# Fitting a minibinder to a Streptomyces phage ABA sandwich protein

Let us begin with the surface that the binder covered: two helical stretches and the loop between them, on a phage ABA sandwich domain-containing protein from Streptomyces. Here, small alanines and broad aromatic rings lay among charged side chains.

The target sequence, which may be one domain of the protein: MTAPDRVVVWLREAMDAAWRDAEAATSGPWHVTEYVAGSDYGFDAGVGTAPGEVDVVGHGYEGGGCERVQDARHIVRHNPHAVLRRIAADRELLDWGNWPGGGPDSRDAYEWAVRLLAEGWGWTEETT

The starting minibinder, 63 residues long: MSRRSYADLTPAERRRDRRERIRRIALRLIEIKREAQAARERGGPDAAAELARLRQRFRRVLQ

The two are predicted to dock like this:
């Protein structure tokens, strides 16, 4: 197996794992629910499937949530639907590049683009 | 003598020129992927047609 083939295989496996996690997660749009300062065990925010809800990230019987609202905002930005759309686009880059034509510069450019994509997913020289 | 032909480039200049071409091609491919992601996020009745046009543009870049 060539080095570029190893990157593609690794990337597809990483995307498949992330896809399964996103499909299993609580669906629907996610929202930040900000708590009143100092009233909920030192947490600033939760995450829910509707405004005011905390059914994704919230306090249980003993408390819980995000210490910082910024963490809740980050979680919401990367909700399951956003992840699935990203993976679908990344998979299409791999599938669309399965083209028999093109010169060596185009093929090198495609391989470089796939490497950059894989590095964004967490691929490193040590994973080879 | 104001324009240089490919034959006038040094080996180092040729390697730099090729790397720049490769970078430009890769950036175009990445931009098409970003547009495909945006089309999927918008959805609606036009999404399939948008993705088909993006796929064709992607293939043209690879040619």
């Amino acid at each position: 197996m060539t080095a570029p083939d190893r990157v593609v295989v690794w990337l597809r496996e990483a995307m498949d794992a992330a896809w399964r996690d996103a499909e299993a997660a609580t669906s629907g749009p996610w929202h930040v629910t900000e708590y009143v300062a100092g009233s909920d065990y030192g947490f600033d925010a939760g995450v829910g499937t509707a405004p005011g809800e905390v059914d994704v990230v919230g306090h249980g019987y003993e408390g819980g949530g995000c210490e910082r609202v910024q963490d809740a905002r980050h979680i919401v930005r990367h909700n399951p639907h956003a992840v699935l759309r990203r993976i679908a686009a990344d998979r299409e880059l791999l599938d669309w590049g399965n083209w028999p034509g093109g010169g060596p510069d185009s093929r090198d450019a495609y391989e470089w683009a796939v490497r950059l994509l894989a590095e964004g997913w967490g691929w490193t020289e040590e994973t080879t | 003598m104001s324009r240089r032909s490919y034959a006038d480039l040094t080996p180092a200049e040729r390697r730099r020129d090729r790397r720049e071409r490769i970078r430009r091609i890769a950036l175009r491919l990445i931009e098409i992927k970003r547009e495909a992601q945006a089309a999927r996020e918008r959805g609606g009745p036009d999404a399939a047609a948008e993705l088909a046009r993006l796929r064709q543009r992607f293939r043209r870049v690879l040619q």

The binder laid its second helix along this surface, from target D105 to target R85, while its third helix lay over target W96 and W99. Every structure and binding effect described here was computed, not measured. A script chose the substitutions, and each candidate was built on and compared with the best design so far, which we will call the working design.

## R18I

We start in the binder's second helix, where R18 formed salt bridges with target D105 and D108. The first candidate replaced it with isoleucine, and it underperformed in silico.

No reliable pose emerged, so we have no new contacts to inspect. Isoleucine cannot pair with a carboxylate, and losing a positive charge beside those aspartates was the likely cost.

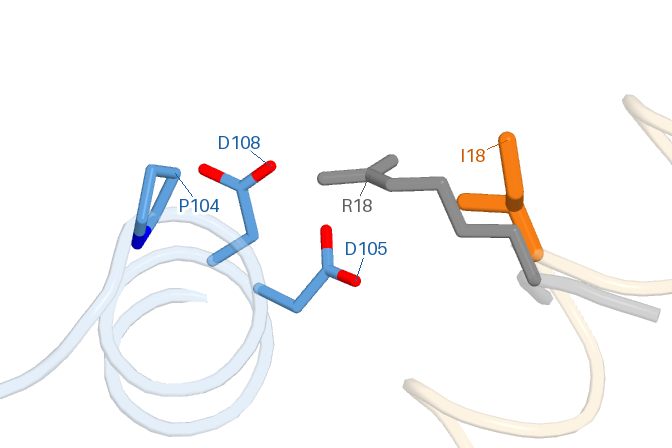
R18I beside target P104, D105 and D108, with the old side chain in gray, the new one in orange and target residues in blue. Only one of the repeated predictions is pictured each time, with dashes for its possible hydrogen bonds; only those that persist from model to model count as bonds in the text.

## I22W and L29I

Next came two substitutions along the same helix. Binder I22, which rested against target D105, D108 and A109, became tryptophan, and binder L29, which touched target Y110, became isoleucine.

The pair was disfavored by the calculation, and the binder could not be placed with confidence. The tryptophan may have been too bulky, or the branched isoleucine may have fitted poorly; we cannot separate the two.

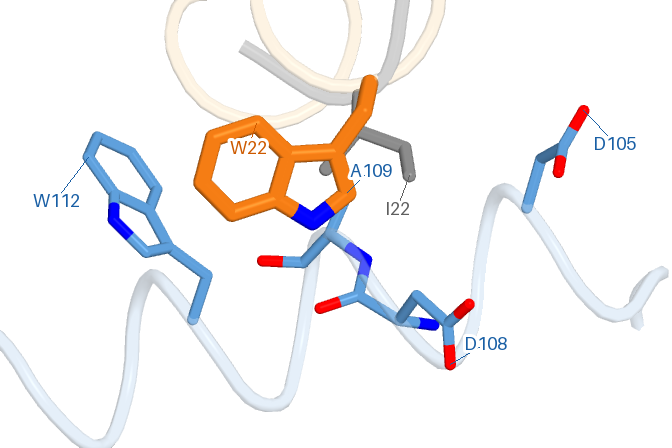
I22W with target D105, D108, A109 and W112.

## K33Y and L62E

Binder K33 lay across target A89 and L93 and paired with D90. In the third helix, binder L62 touched target W99, and its backbone hydrogen-bonded to target S106. They became tyrosine and glutamate, respectively.

This candidate underperformed in silico, with no dependable pose. Giving up a salt bridge and putting a carboxylate against a tryptophan were both plausible costs. The starting sequence remained the working design.

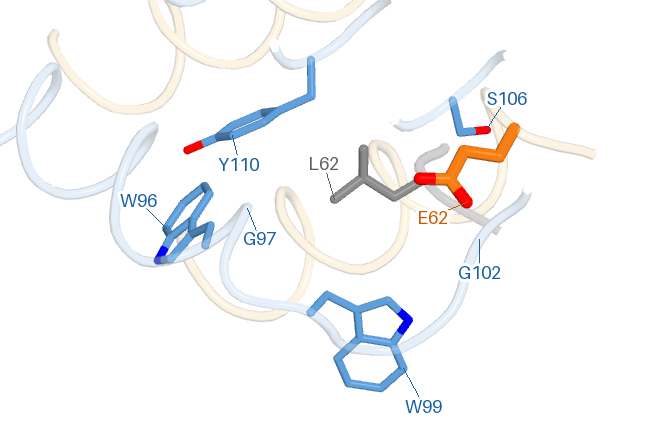
L62E, laid onto the earlier design's pose, with target W96, G97, W99, G102, S106 and Y110.

## R55K

Now consider binder R55, which leaned on target W96 from the third helix. Its replacement by lysine was favored by the calculation.

Lysine still leaned on W96, while elsewhere binder R40 stopped packing against target E92 but kept its salt bridge. These contacts do not explain the gain. R55K was carried into the working design.

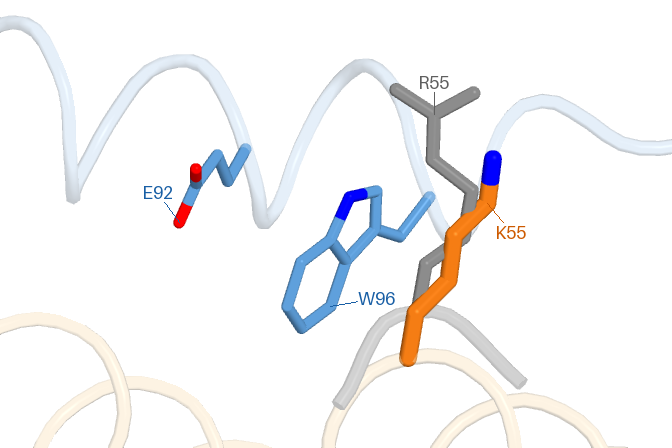
R55K near target E92 and W96.

## F58L

One turn along, binder F58 nestled against target L93, W96 and G97. With leucine in its place, the candidate was strongly disfavored by the calculation.

The binder's placement became uncertain. Leucine is hydrophobic too, so the result suggested that this site needed the size or flat face of the phenylalanine ring.

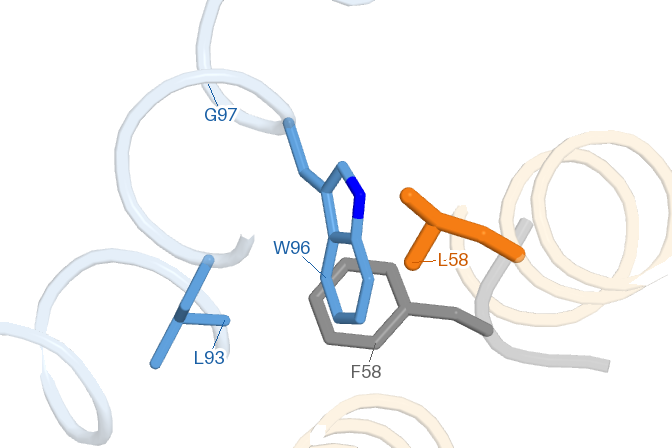
F58L with target L93, W96 and G97.

## K33A

Binder K33 was then changed on its own, to alanine. The lysine had touched target A89 and L93 and formed a salt bridge with D90.

The candidate underperformed in silico. Alanine retained only the contact with L93. Lysine probably did two jobs here, covering nonpolar surface with its hydrocarbon stem and meeting the aspartate with its charged tip.

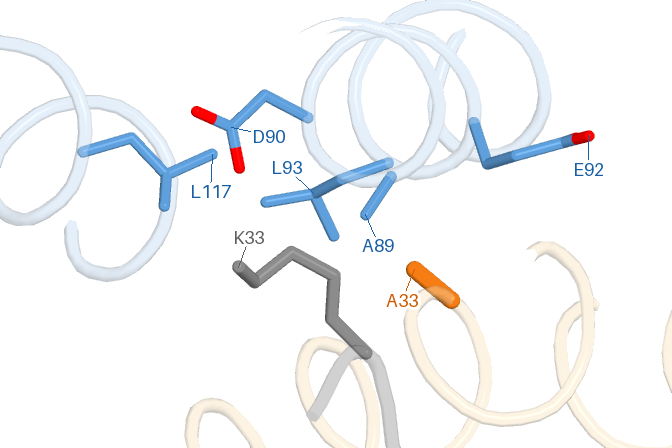
K33A among target A89, D90, E92, L93 and L117.

## R40Y

Farther along the second helix, binder R40 met the target only through a salt bridge to E92. The candidate with tyrosine there outperformed the working design in silico by a wide margin.

The tyrosine lay against target A88, A89 and E92 and hydrogen-bonded to E92. Binder Q37 also gained contact with target R86, while binder K33 lost contact with target L93. The small alanines likely left room for a ring, which added packing while keeping a polar link. R40Y joined R55K in the working design.

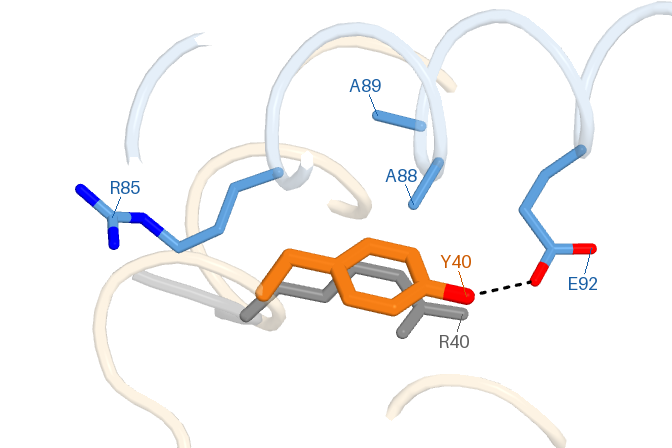
R40Y beside target R85, A88, A89 and E92.

## I25M and Q37H

In the same helix, binder I25 touched target D105 and A109, and binder Q37 touched target R86 and A89. They became methionine and histidine, respectively, and together they were favored by the calculation.

M25 now met target S106 and A109, and H37 met target R85 and A89. Binder R19 and A26 both gained contact with target W112, and A26 also reached A113. The helix may have settled more snugly, although neither substitution can take the credit alone. Both were carried forward.

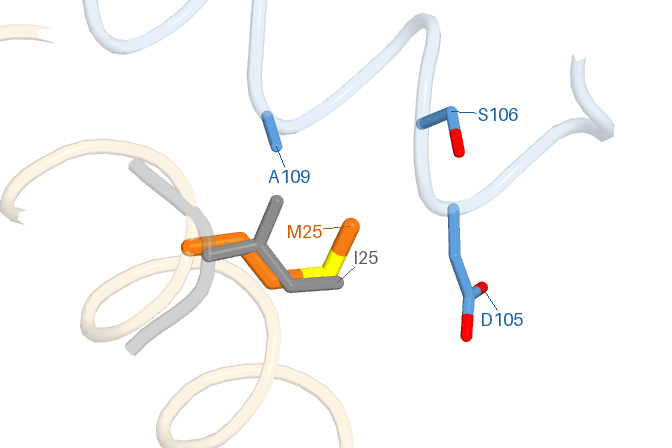
I25M with target D105, S106 and A109.

## A36G

Binder A36 rested its methyl group on target W96. Glycine took that methyl away, and the calculation strongly disfavored the result.

G36 made no lasting contact with the target, and binder K33 lost its packing against target A89. Glycine also tends to destabilize helices, so the penalty may have reflected both a gap at the interface and a looser second helix.

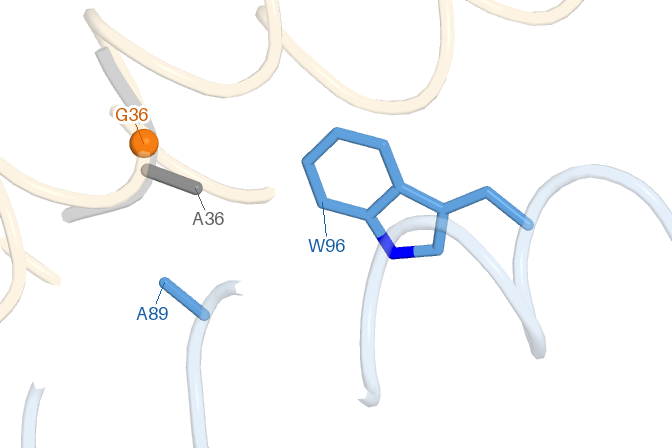
A36G near target A89 and W96.

## R28E

Binder R28, also in the second helix, had no persistent partner on the target. Glutamate reversed its charge, and the candidate performed about the same in silico.

E28 had no persistent partner either, which probably explains the tolerance. Elsewhere, binder I30 gained contact with target L116, and binder A36 lost contact with target W96. The working design kept R28.

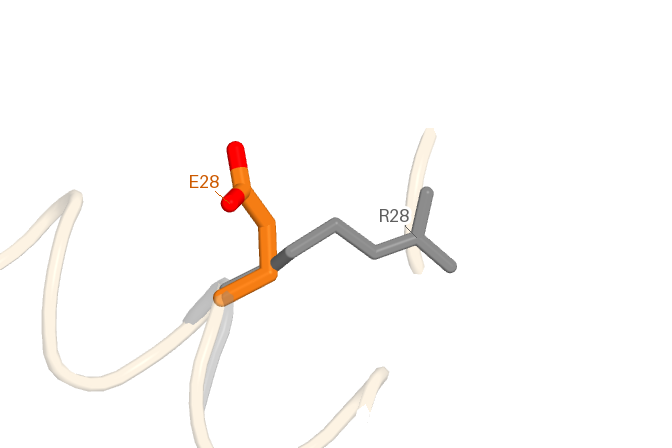
R28E, with no target residue close enough to be drawn.

## K55E

We return to binder position 55, where lysine lay against target W96. Its replacement by glutamate was neither favored nor disfavored by the calculation.

Glutamate kept the contact with W96. Since opposite charges fared alike, and lysine had bettered arginine, positive charge was apparently not what mattered here. K55 stayed.

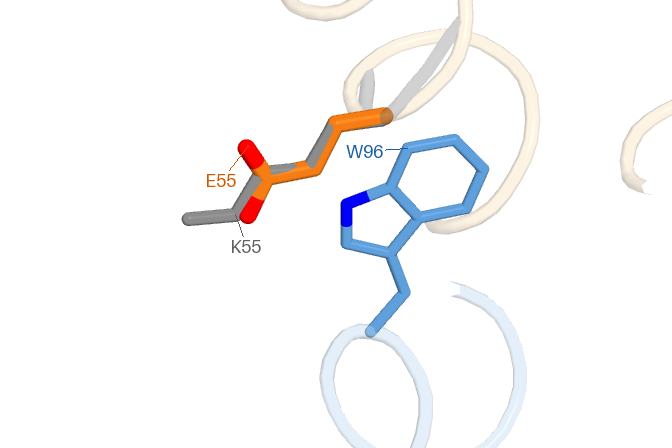
K55E beside target W96.

## R23Y and L62K

Binder R23, which lay along target W112, became tyrosine. At the same time, lysine replaced binder L62, which touched target W99 and S106 and made a backbone hydrogen bond to S106.

The candidate underperformed badly in silico and gave no trustworthy pose. Both candidates with a charge at position 62 had now lost ground, hinting at a nonpolar preference, but each carried another substitution that could have been responsible.

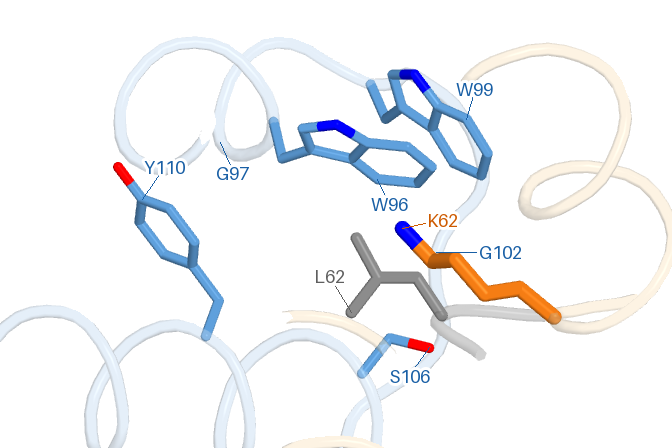
L62K with target W96, G97, W99, G102, S106 and Y110.

## Y40G

In the working design, binder Y40 covered target R85, A88, A89 and E92 and hydrogen-bonded to E92. Glycine in its place was heavily disfavored by the calculation.

Position 40 no longer held any steady contact, and binder A36 and R59 both lost their links to target W96. This supported the idea of the ring as an anchor, though glycine's flexibility may have added to the damage.

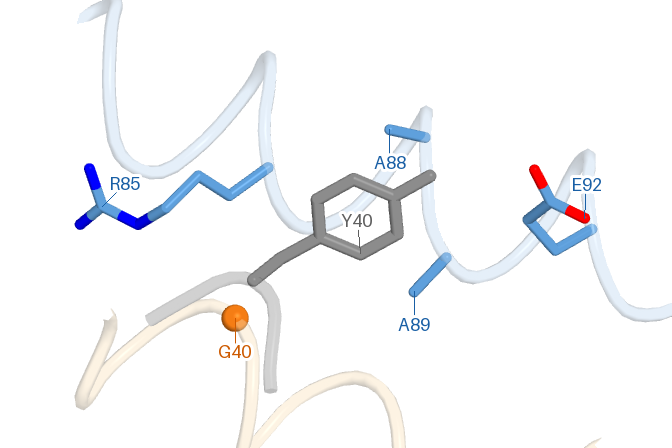
Y40G facing target R85, A88, A89 and E92.

## I22D

Binder I22 by now fitted among target D105, D108, A109 and W112. With aspartate there, the candidate greatly underperformed in silico.

The new carboxylate sat close to that of target D108, and binder A26 lost contact with target A109. Useful packing had most likely been exchanged for repulsion between negative charges.

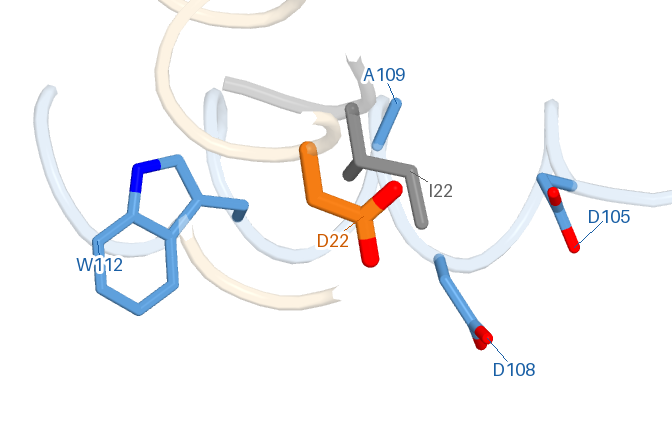
I22D among target D105, D108, A109 and W112.

## A26Y

One turn away, binder A26 was tucked against target A109, W112 and A113. It became tyrosine, and the calculation disfavored this by a large margin.

No convincing pose was found. The helices probably approached so closely here that a methyl group fitted and a ring did not.

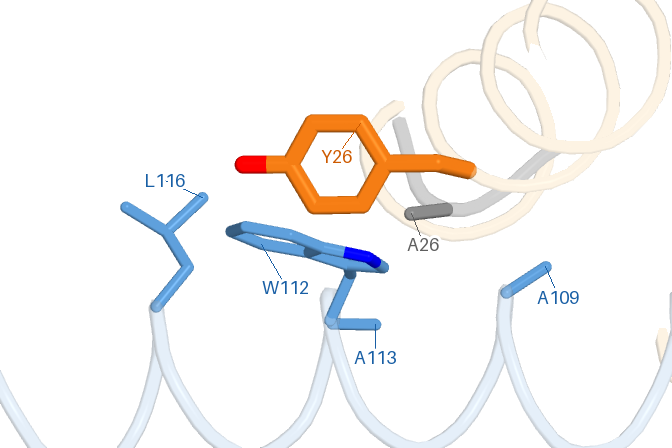
A26Y with target A109, W112, A113 and L116.

## L27Q and R59Q

Binder L27 only grazed target L116, whereas binder R59, in the third helix, hydrogen-bonded to the backbone of target W96 and leaned on W99. Both became glutamine, and the candidate roughly matched the working design in silico.

Q27 had no regular contact. Q59 kept the hydrogen bond but not the W99 packing, and binder E41 lost its salt bridge to target R85. Those losses appeared affordable, but neither substitution was kept.

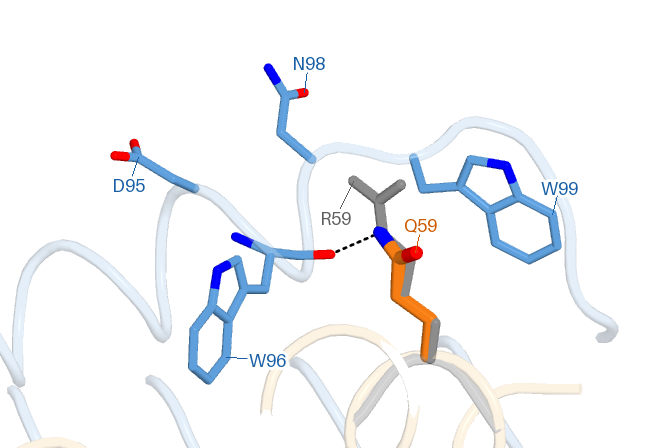
R59Q near target D95, W96, N98 and W99.

## R59N

Binder R59, still bonded to the backbone of target W96 and touching W99, was then shortened to asparagine. The calculation showed no real preference.

N59 only brushed those tryptophans. Binder I30 and I32 gained contacts with target L116 and W96, respectively, while binder K33 and A36 lost theirs with L93 and W96. Either the hydrogen bond contributed little or the shifted packing compensated. R59 stayed.

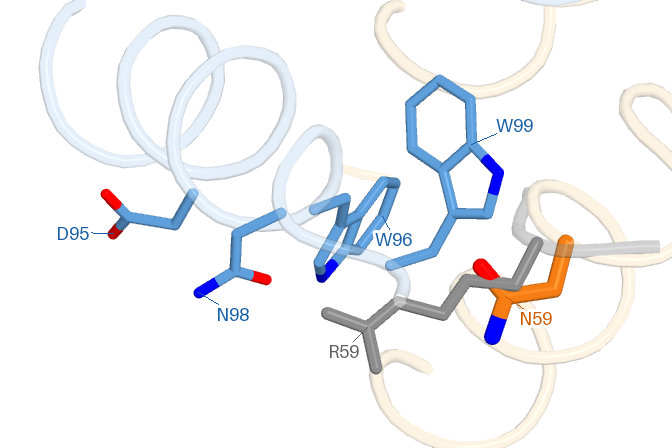
R59N with target D95, W96, N98 and W99.

## I25M, Q37H, R40Y and R55K together

The best design carried these four substitutions. It far outperformed the starting design in silico, and its interface was predicted with confidence.

Its sequence: MSRRSYADLTPAERRRDRRERIRRMALRLIEIKREAHAAYERGGPDAAAELARLKQRFRRVLQ

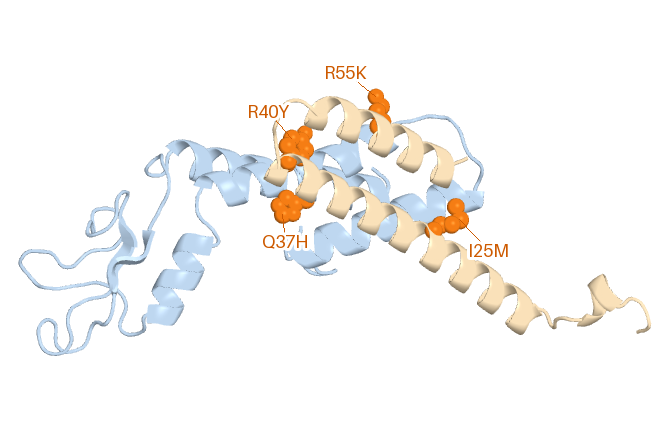
The whole final complex, with the target in pale blue, the binder in pale orange and side chains that differ from the start as orange spheres.

So what did this target want from a binder? The predictions favored aromatic rings at two binder positions: Y40 over target A88 and A89, with a hydrogen bond to E92, and F58 against target L93 and W96. They favored long, positive side chains facing the target's aspartates, with R18 at D105 and D108, and K33 at D90. Along the second helix, they favored nonpolar I22, alanines at 26 and 36, and M25 with H37 as a pair.

At binder position 55, lysine was preferred to arginine, and glutamate did about as well as lysine. Positions 27, 28 and 59 tolerated what was tried. The predictions argued against glycine at 36 or 40, a bulky ring at 26, negative charge at 22, leucine at 58 and, less certainly, a charged residue in place of L62.